Sequential edits to an antibody Fv against a Teredinibacter carrier domain

The target was a carrier domain-containing protein from Teredinibacter, and the binder was an antibody Fv made of a heavy chain (HC) and a light chain (LC). Structures and changes in binding alike were computed, and nothing was measured in the laboratory. Residues are numbered sequentially along each chain as shown.

Target sequence: MSEVSVEQRLKELLLKLLEGSVNSDQLAYDTPLINGGLSIDSMVQLRLLNSMEEEFDIEVDDDDVEESVFQNLTTLANYVRSKL

Starting design, HC and LC: VH: QVQLVQSGAEVKKPGSSVKVSCKASGGGFKLYLNSWVRQAPGQGLEWMGGIIGLDGKTNYAQKFQGRVTITADESTSTAYMELSSLRSEDTAVYYCARGRPFLPRHPFNYWGRGTLVTVSS VL: DIQMTQSPSTLSASVGDRVTITCRASEGIDDELAWYQQKPGKAPKLLIYKASRLFSGVPSRFSGSRSGTEFTLTISSLQPDDFATYYCQQYYSFPLTFGGGTKVEIK

Modelled complex:
Amino acid sequence: MSEVSVEQRLKELLLKLLEGSVNSDQLAYDTPLINGGLSIDSMVQLRLLNSMEEEFDIEVDDDDVEESVFQNLTTLANYVRSKL
Amino acid sequence: QVQLVQSGAEVKKPGSSVKVSCKASGGGFKLYLNSWVRQAPGQGLEWMGGIIGLDGKTNYAQKFQGRVTITADESTSTAYMELSSLRSEDTAVYYCARGRPFLPRHPFNYWGRGTLVTVSS
Amino acid sequence: DIQMTQSPSTLSASVGDRVTITCRASEGIDDELAWYQQKPGKAPKLLIYKASRLFSGVPSRFSGSRSGTEFTLTISSLQPDDFATYYCQQYYSFPLTFGGGTKVEIK
């Protein structure tokens, strides 16, 4: 059995934070998160980052956080992989 | 280590405004809620409002809505709180506080030393 | 708004005593509760977050627990340095709210 990808794990965290307002079919790995697409607000963004730190046992540096990191689940997953 | 440095004490007349600054030395800005908490003499802590560094979104306690304005300048890592229409009961120490309050991180683990604002005739 | 009801407001205790302070949230806040210590003339200092997690550098005699919407700060053996006022705070939702405080006085 293949291991669940970083993208898929991040997707599951985000879907949980969105509390059913978005279902799995509406959220692709390249769906824009902040500009267009879902347009998640800063509260969801902060909660996602904090959940991500716990899920992957990493520490997000404030200086790393730019709009490009949050473009979609793939860019966020690339960031996670860079911290592993 | 983050240090929060607040502007100095102020003496104000009723009806005027005060603007207090809070500069962070070190650390980031975007992942934090930058909050203002006041404490009147002999009283408890009262959250006034805060600004989220990520997008500048503000939230205010209902008691202060309409009188408080919180802003931030990311380039200088400085948060500001302006309180208008001052009354004698606004005499208090005003703290800036910073943290990453939402799961799983620490709410307010950095605090300024406080700014005494005295409102008197 | 979520109200935090803290008790007692004042507590007298001796060095070595076990001290218990409680906070009750008016609605569910999961475990998103913090405890602070404040000494006269000083800013508050974080002790406990996420209801029961000890902040770095805080002595292990401090602990926190949760039962539903009731939260407890315990000092297992009170030390002279623990004379202070303690506050709980919920950070589950805006507006953030503090309990009214508990002043712990050395008997």

In its predicted pose, the starting design sat against a target helix running from Ser42 to Glu54 and against the loop and short helix around Asp57 to Val65. The surface was mixed: Met43, Leu46 and Val65 offered hydrophobic patches, while Glu53, Glu54, Asp57 and Asp62 made much of the rest acidic. From HC CDR-H1, Lys30 hydrogen-bonded to the backbone of target Val65, and Leu31 packed against Val60, Asp62 and Val65. In CDR-H2, Ile52 and Leu54 covered Leu46, Asp55 hydrogen-bonded to Ser42, and Lys57 formed a salt bridge with Asp41. In CDR-H3, Arg100 and Arg105 paired with Glu53, Phe102 packed against Met43, Leu46 and Arg47, and Pro104 lay against Asn50 and Glu54. The LC contributed Glu32, in a salt bridge with target Arg47, Tyr92, whose backbone hydrogen-bonded to Arg47, and Phe94, which packed on Met43. This design was the first incumbent.

The first mutant combined HC P104T in CDR-H3 with LC R53Y in CDR-L2. The predicted effect was positive, and both edits were carried forward. HC Pro104 had packed on target Asn50 and Glu54; Thr104 made only light contact with Asn50, Glu53 and Glu54. LC Arg53 had grazed Glu54, whereas Tyr53 had no steady contact. Meanwhile, HC Arg105 gained packing on Glu53. A small polar threonine may suit this polar, acidic patch better than proline, although the two edits were not separated.

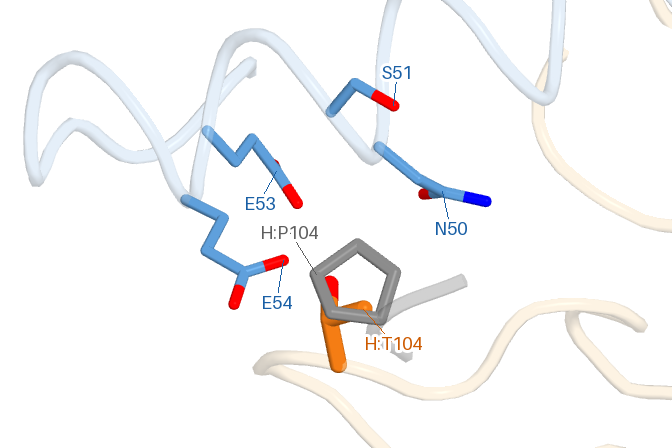
HC P104T near target Asn50, Ser51, Glu53 and Glu54, with the old side chain in gray, the new one in orange and the target residues in blue. Each close-up shows one of several predicted models, with close polar atoms joined by dashes; only those that persist from model to model count as bonds in the text.

The next mutant carried HC Y32V in CDR-H1 and HC T104I in CDR-H3. Computed binding went down, so the incumbent was kept. Tyr32 had lightly touched target Asp62, and Val32 did not hold that contact. Ile104 packed on Glu54 and made a backbone hydrogen bond to Asn50, more contact than Thr104 had made. Elsewhere, Lys30 lost its hydrogen bond to the Val65 backbone, Leu54 its packing on Leu46, and Arg105 its packing on Glu53. A plausible reason is that isoleucine's greasy side chain was poorly matched to acidic surroundings, but Y32V may have contributed.

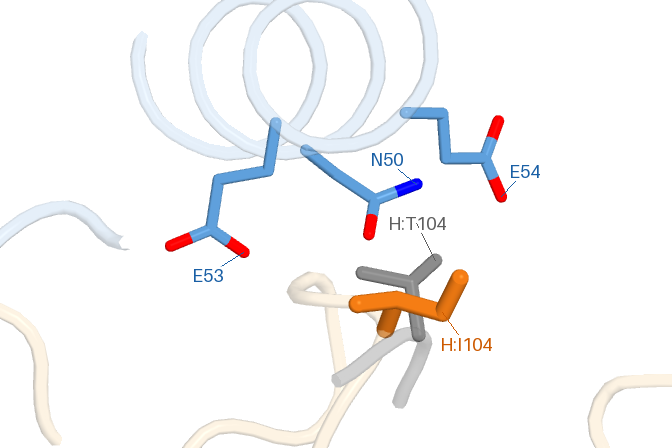
HC T104I near target Asn50, Glu53 and Glu54.

HC G28S, in CDR-H1, was then paired with LC F94N, in CDR-L3. The pair was computed to be strongly unfavorable, and the incumbent stood. Gly28 had only brushed target Asp62, while LC Phe94 had packed on Met43. Neither replacement could be placed reliably, so the new contacts cannot be read. Swapping an aromatic ring for a small polar amide beside methionine probably cost hydrophobic packing, though the share due to G28S is unknown.

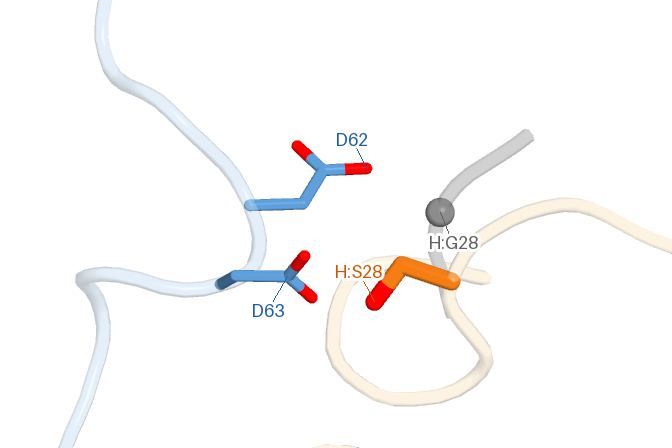
HC G28S near target Asp62 and Asp63.

Another mutant joined HC G28A with HC R100Y in CDR-H3. The predicted effect was negative, and neither edit was kept. Ala28 packed on target Asp62, which Gly28 had merely touched. Arg100 had hydrogen-bonded to Asn50 and formed a salt bridge with Glu53; Tyr100 lost both and only grazed Asp62. Packing of Arg105 on Glu53 also disappeared. The likeliest inference is that uncharged tyrosine could not replace arginine's pairing with an acidic residue, but the edits were tested only together.

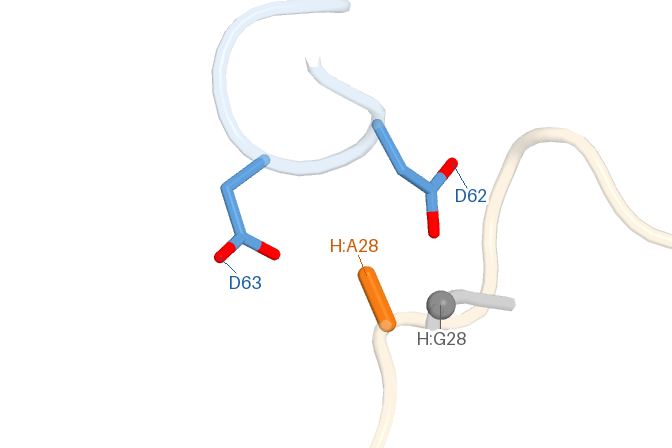
HC G28A near target Asp62 and Asp63.

HC L31R in CDR-H1 and HC T104V in CDR-H3 were introduced together. Computed binding fell sharply, and the incumbent was unchanged. Leu31 had packed on target Asp62 and Val65 and made a backbone hydrogen bond to Asp62, while Thr104 had lightly touched Asn50, Glu53 and Glu54. The model settled on no reliable position for either new residue. Charged arginine was perhaps a poor substitute for leucine's hydrophobic contact with Val65, but the effects of the two edits cannot be divided.

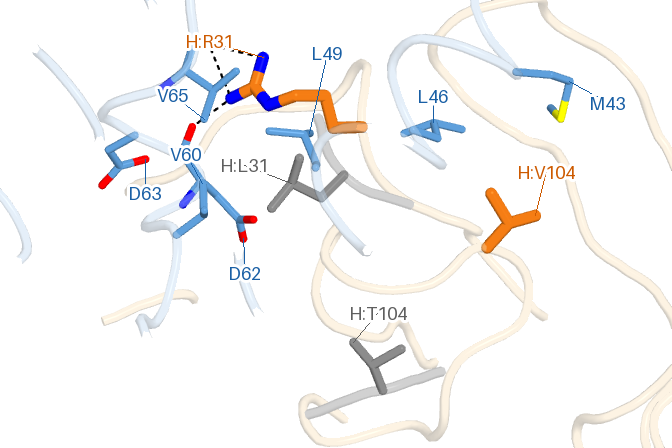
HC L31R and HC T104V, with target Met43, Leu46, Leu49, Val60, Asp62, Asp63 and Val65 drawn.

The single edit HC F29Y, in CDR-H1, was tried next. It was computed to be favorable, and the mutant became the incumbent. Both Phe29 and Tyr29 made a backbone hydrogen bond to target Asp62, so that contact does not explain the change. Elsewhere, Thr104 gained a backbone hydrogen bond to Asn50 and Arg105 gained packing on Glu54, while Asp55 lost packing on Ser42. Tyrosine's extra polarity may suit this acidic edge, but no new contact from its side chain was seen.

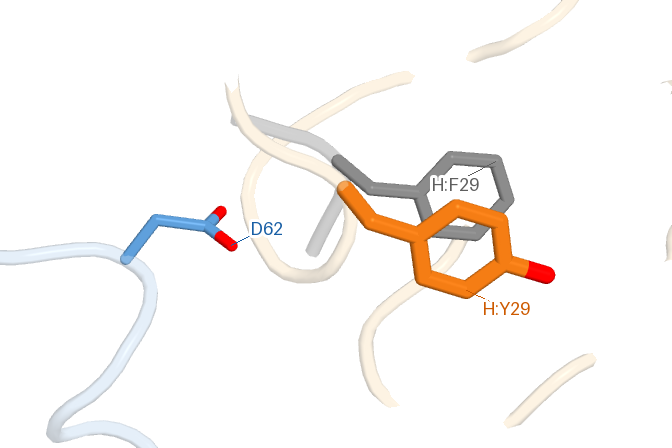
HC F29Y near target Asp62.

A triple mutant brought in HC L54F in CDR-H2, HC R105G in CDR-H3 and LC Y92I in CDR-L3. Predicted binding was far worse, so all three were dropped. Leu54 had packed on target Ser42, Gln45, Leu46 and Phe70; Phe54 gave up Ser42 and reached Val65. LC Ile92 retained the backbone hydrogen bond to Arg47. The clearest loss was at Arg105, which had packed on Glu53 and Glu54 and formed a salt bridge with Asp57, whereas Gly105 held nothing. Thr104's backbone hydrogen bond to Asn50 and His106's packing on Glu59 went too. Glycine has no side chain to meet the acidic cluster, a likely contributor rather than a proven cause.

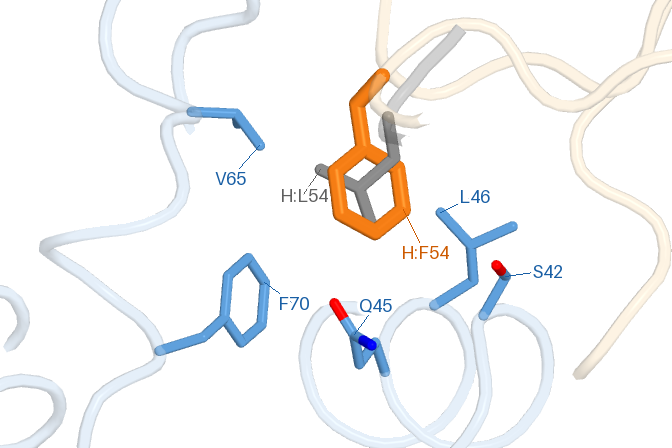
HC L54F near target Ser42, Gln45, Leu46, Val65 and Phe70.

HC P101L, in CDR-H3, was tested alone. The predicted effect was strongly negative, and the incumbent remained. Pro101 had made no steady contact with the target, and Leu101 only grazed Leu46. New salt bridges joined HC Arg100 to Glu53 and LC Lys50 to Glu54, yet Arg105 lost its packing on Glu53 and Glu54 and its salt bridge with Asp57. The harm was therefore probably indirect, through a disturbed loop.

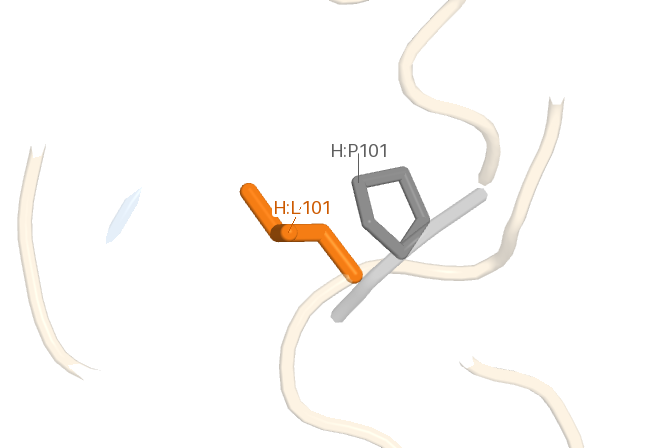
HC P101L, with no target residue close enough to be drawn.

HC L54Y, in CDR-H2, was another single edit. Computed binding went down by a large margin, and Leu54 was retained. Leucine had packed on target Ser42, Gln45, Leu46 and Phe70. Tyr54 hydrogen-bonded to Gln45 and packed on Gln45, Val65 and Phe70, but lost Ser42 and Leu46. Ile52 gained Leu46 and Thr104 gained Asn50, while Arg105 lost Glu53 and Glu54 and His106 lost Glu59. The larger ring seems to have fitted this site less well than leucine, despite its added hydrogen bond.

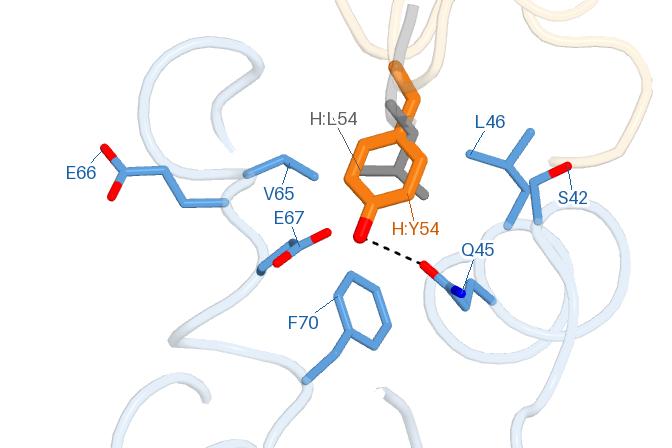
HC L54Y near target Ser42, Gln45, Leu46, Val65, Glu66, Glu67 and Phe70.

LC D30Y, in CDR-L1, came next as a lone edit. Its predicted effect was neutral, and it was not carried forward. Neither Asp30 nor Tyr30 had a steady target contact. LC Lys50 gained a salt bridge with target Glu54, but this brought no computed benefit. The absence of direct contact at position 30 fits the flat result.

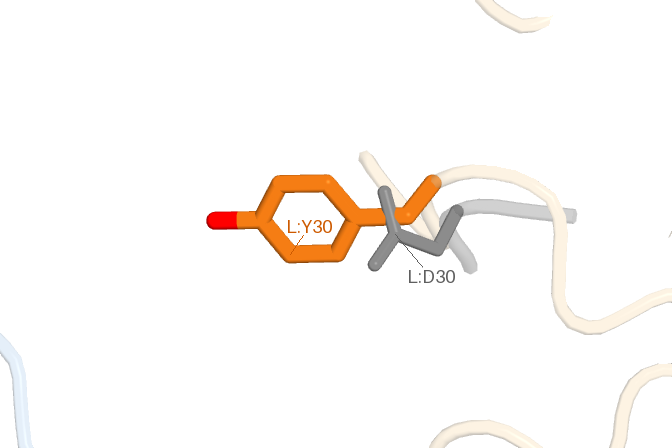
LC D30Y, with no target residue close enough to be drawn.

The same LC D30Y was then combined with HC P101L. The double mutant was computed to be highly unfavorable, leaving the incumbent in place. Neither position had a steady target contact before or after. Arg100 gained a salt bridge with Glu53, but Arg105 lost packing on Glu53 and its salt bridge with Asp57, and His106 lost Glu59. With D30Y neutral alone and P101L harmful alone, the leucine probably accounted for most of the drop, again without direct contact.

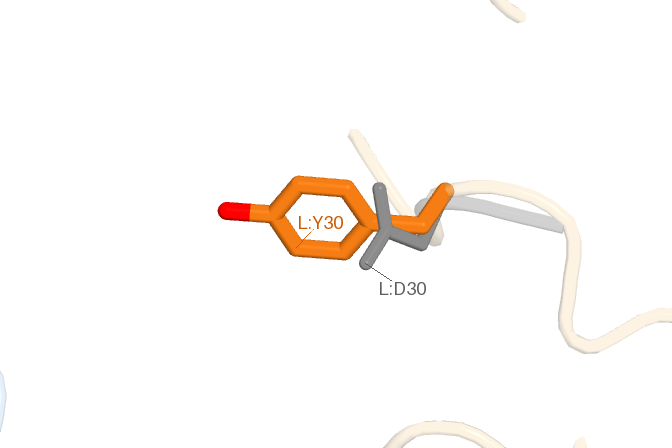
LC D30Y, with the old binder laid onto the new pose and no target residue close enough to be drawn.

HC F102V, in CDR-H3, was examined by itself. Predicted binding dropped steeply, and Phe102 stayed. The phenylalanine had packed on target Met43, Leu46 and Arg47; Val102 had no dependable placement, so its contacts are uncertain. Valine is hydrophobic too, which suggests that the size of the aromatic side chain mattered as well as its greasiness.

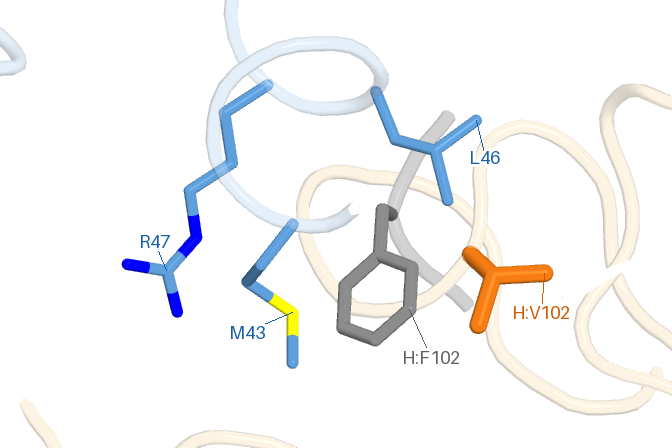
HC F102V near target Met43, Leu46 and Arg47.

Another triple mutant combined HC T58A in CDR-H2 with HC G99T and HC P101L in CDR-H3. Computed binding went up, and all three edits entered the incumbent. None of these positions had a steady target contact, before or after. Instead, Leu31 and Ile52 gained packing on Leu46, and LC Tyr92 gained packing on Arg47. P101L had been harmful in the previous background, so its effect evidently depended on its companions; whether T58A, G99T or both mattered was not resolved.

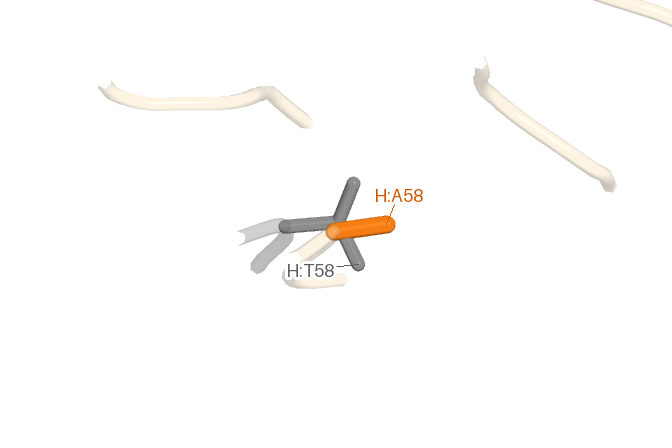
HC T58A, with no target residue close enough to be drawn.

HC D55G in CDR-H2 was joined by HC R105E in CDR-H3. The predicted effect was strongly negative, and the incumbent was retained. Asp55 had hydrogen-bonded to target Ser42, whereas Gly55 merely touched it. Arg105 had hydrogen-bonded to the Glu53 backbone, packed on Glu53 and Glu54, and formed a salt bridge with Asp57; Glu105 held none of these. Leu54 exchanged packing on Leu46 for packing on Phe70. Placing a negative charge among acidic target residues probably caused repulsion, though D55G may also have hurt.

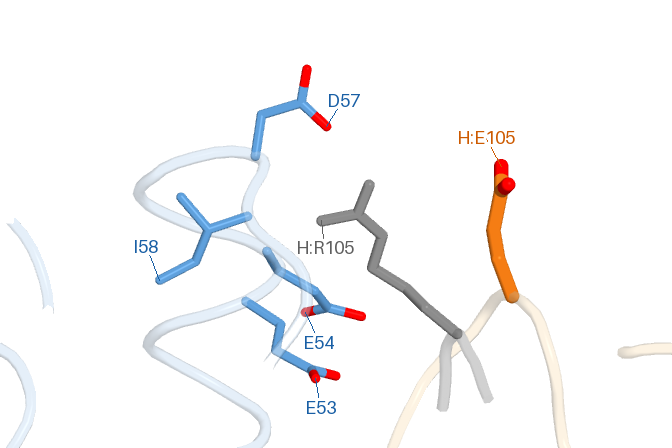
HC R105E near target Glu53, Glu54, Asp57 and Ile58.

HC G28L and HC Y32F, both in CDR-H1, were combined with HC R105K. Computed binding was much poorer, and none of the edits was kept. Gly28 and Tyr32 had each brushed target Asp62, but their replacements had no steady contact. Tyr29 lost its backbone hydrogen bond to Asp62, and Lys105 lost every contact Arg105 had made. Since lysine is also positively charged, charge alone apparently did not suffice at 105, although the companion edits cloud that inference.

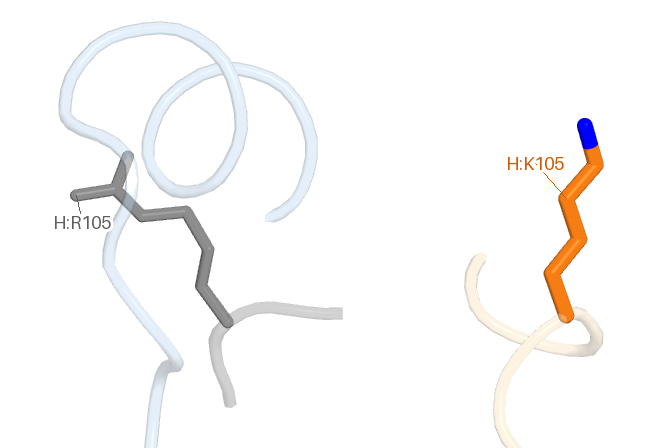
HC R105K, with the old binder laid onto the new pose and no target residue close enough to be drawn.

HC K30N in CDR-H1 was tested with HC L103V and HC R105Q in CDR-H3. The combination was computed to be very unfavorable, and the incumbent stood. Asn30 kept the backbone hydrogen bond to target Asp62. Leu103 had packed on Leu49 and Asn50, while the smaller Val103 kept only Asn50. Gln105 lost all of arginine's contacts. Leu31 traded Leu46 for Val60, and Arg100 gained a salt bridge with Glu53. Neutral glutamine could not supply arginine's charge, a likely part of the loss.

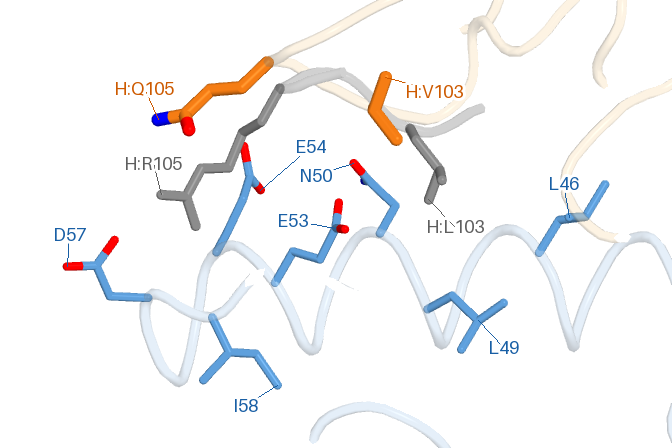
HC R105Q and HC L103V near target Leu46, Leu49, Asn50, Glu53, Glu54, Asp57 and Ile58.

The overall best was thus the mutant that carried HC F29Y, T58A, G99T, P101L and P104T with LC R53Y. Its predicted binding was far better than that of the starting design, and its modelled interface was confident. Whether it binds in reality is unknown.

Final design, HC and LC: VH: QVQLVQSGAEVKKPGSSVKVSCKASGGGYKLYLNSWVRQAPGQGLEWMGGIIGLDGKANYAQKFQGRVTITADESTSTAYMELSSLRSEDTAVYYCARTRLFLTRHPFNYWGRGTLVTVSS VL: DIQMTQSPSTLSASVGDRVTITCRASEGIDDELAWYQQKPGKAPKLLIYKASYLFSGVPSRFSGSRSGTEFTLTISSLQPDDFATYYCQQYYSFPLTFGGGTKVEIK

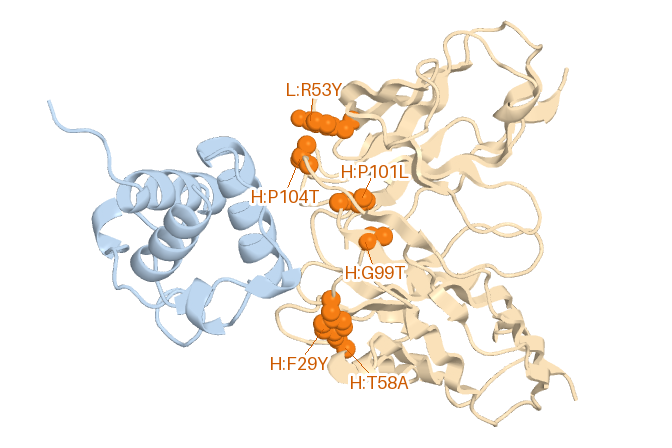
The whole final complex, with the target in pale blue, the binder in pale orange and the side chains that differ from the start as orange spheres.

For this target, the predictions favor a hydrophobic core flanked by well-placed positive charge. At HC 102, they favor a large aromatic side chain over Met43, Leu46 and Arg47; valine was strongly disfavored on its own. At HC 54, they favor leucine against Ser42, Gln45 and Leu46. Tyrosine alone was strongly disfavored, and phenylalanine fared no better in company. Leucine at HC 31 and phenylalanine at LC 94 appear to serve the same hydrophobic surface, but their replacements were tested only alongside other edits.

At HC 105, the predictions favor arginine facing Glu53, Glu54 and Asp57. Glycine, glutamate, lysine and glutamine all lost its contacts in strongly disfavored mutants, though never as single edits. Arginine at HC 100 and aspartate at HC 55, facing Ser42, have similar but thinner support. Threonine at HC 104, beside Asn50, looks preferable to proline, isoleucine or valine, again only from combined edits. Tyrosine at HC 29 was favored on its own.

The predictions advise against acidic side chains facing the acidic cluster, bulky rings at HC 54 and trimming of HC Phe102. They also caution against judging loop positions by contact alone: HC P101L touched little, yet was unfavorable in one background and part of a favorable combination in another.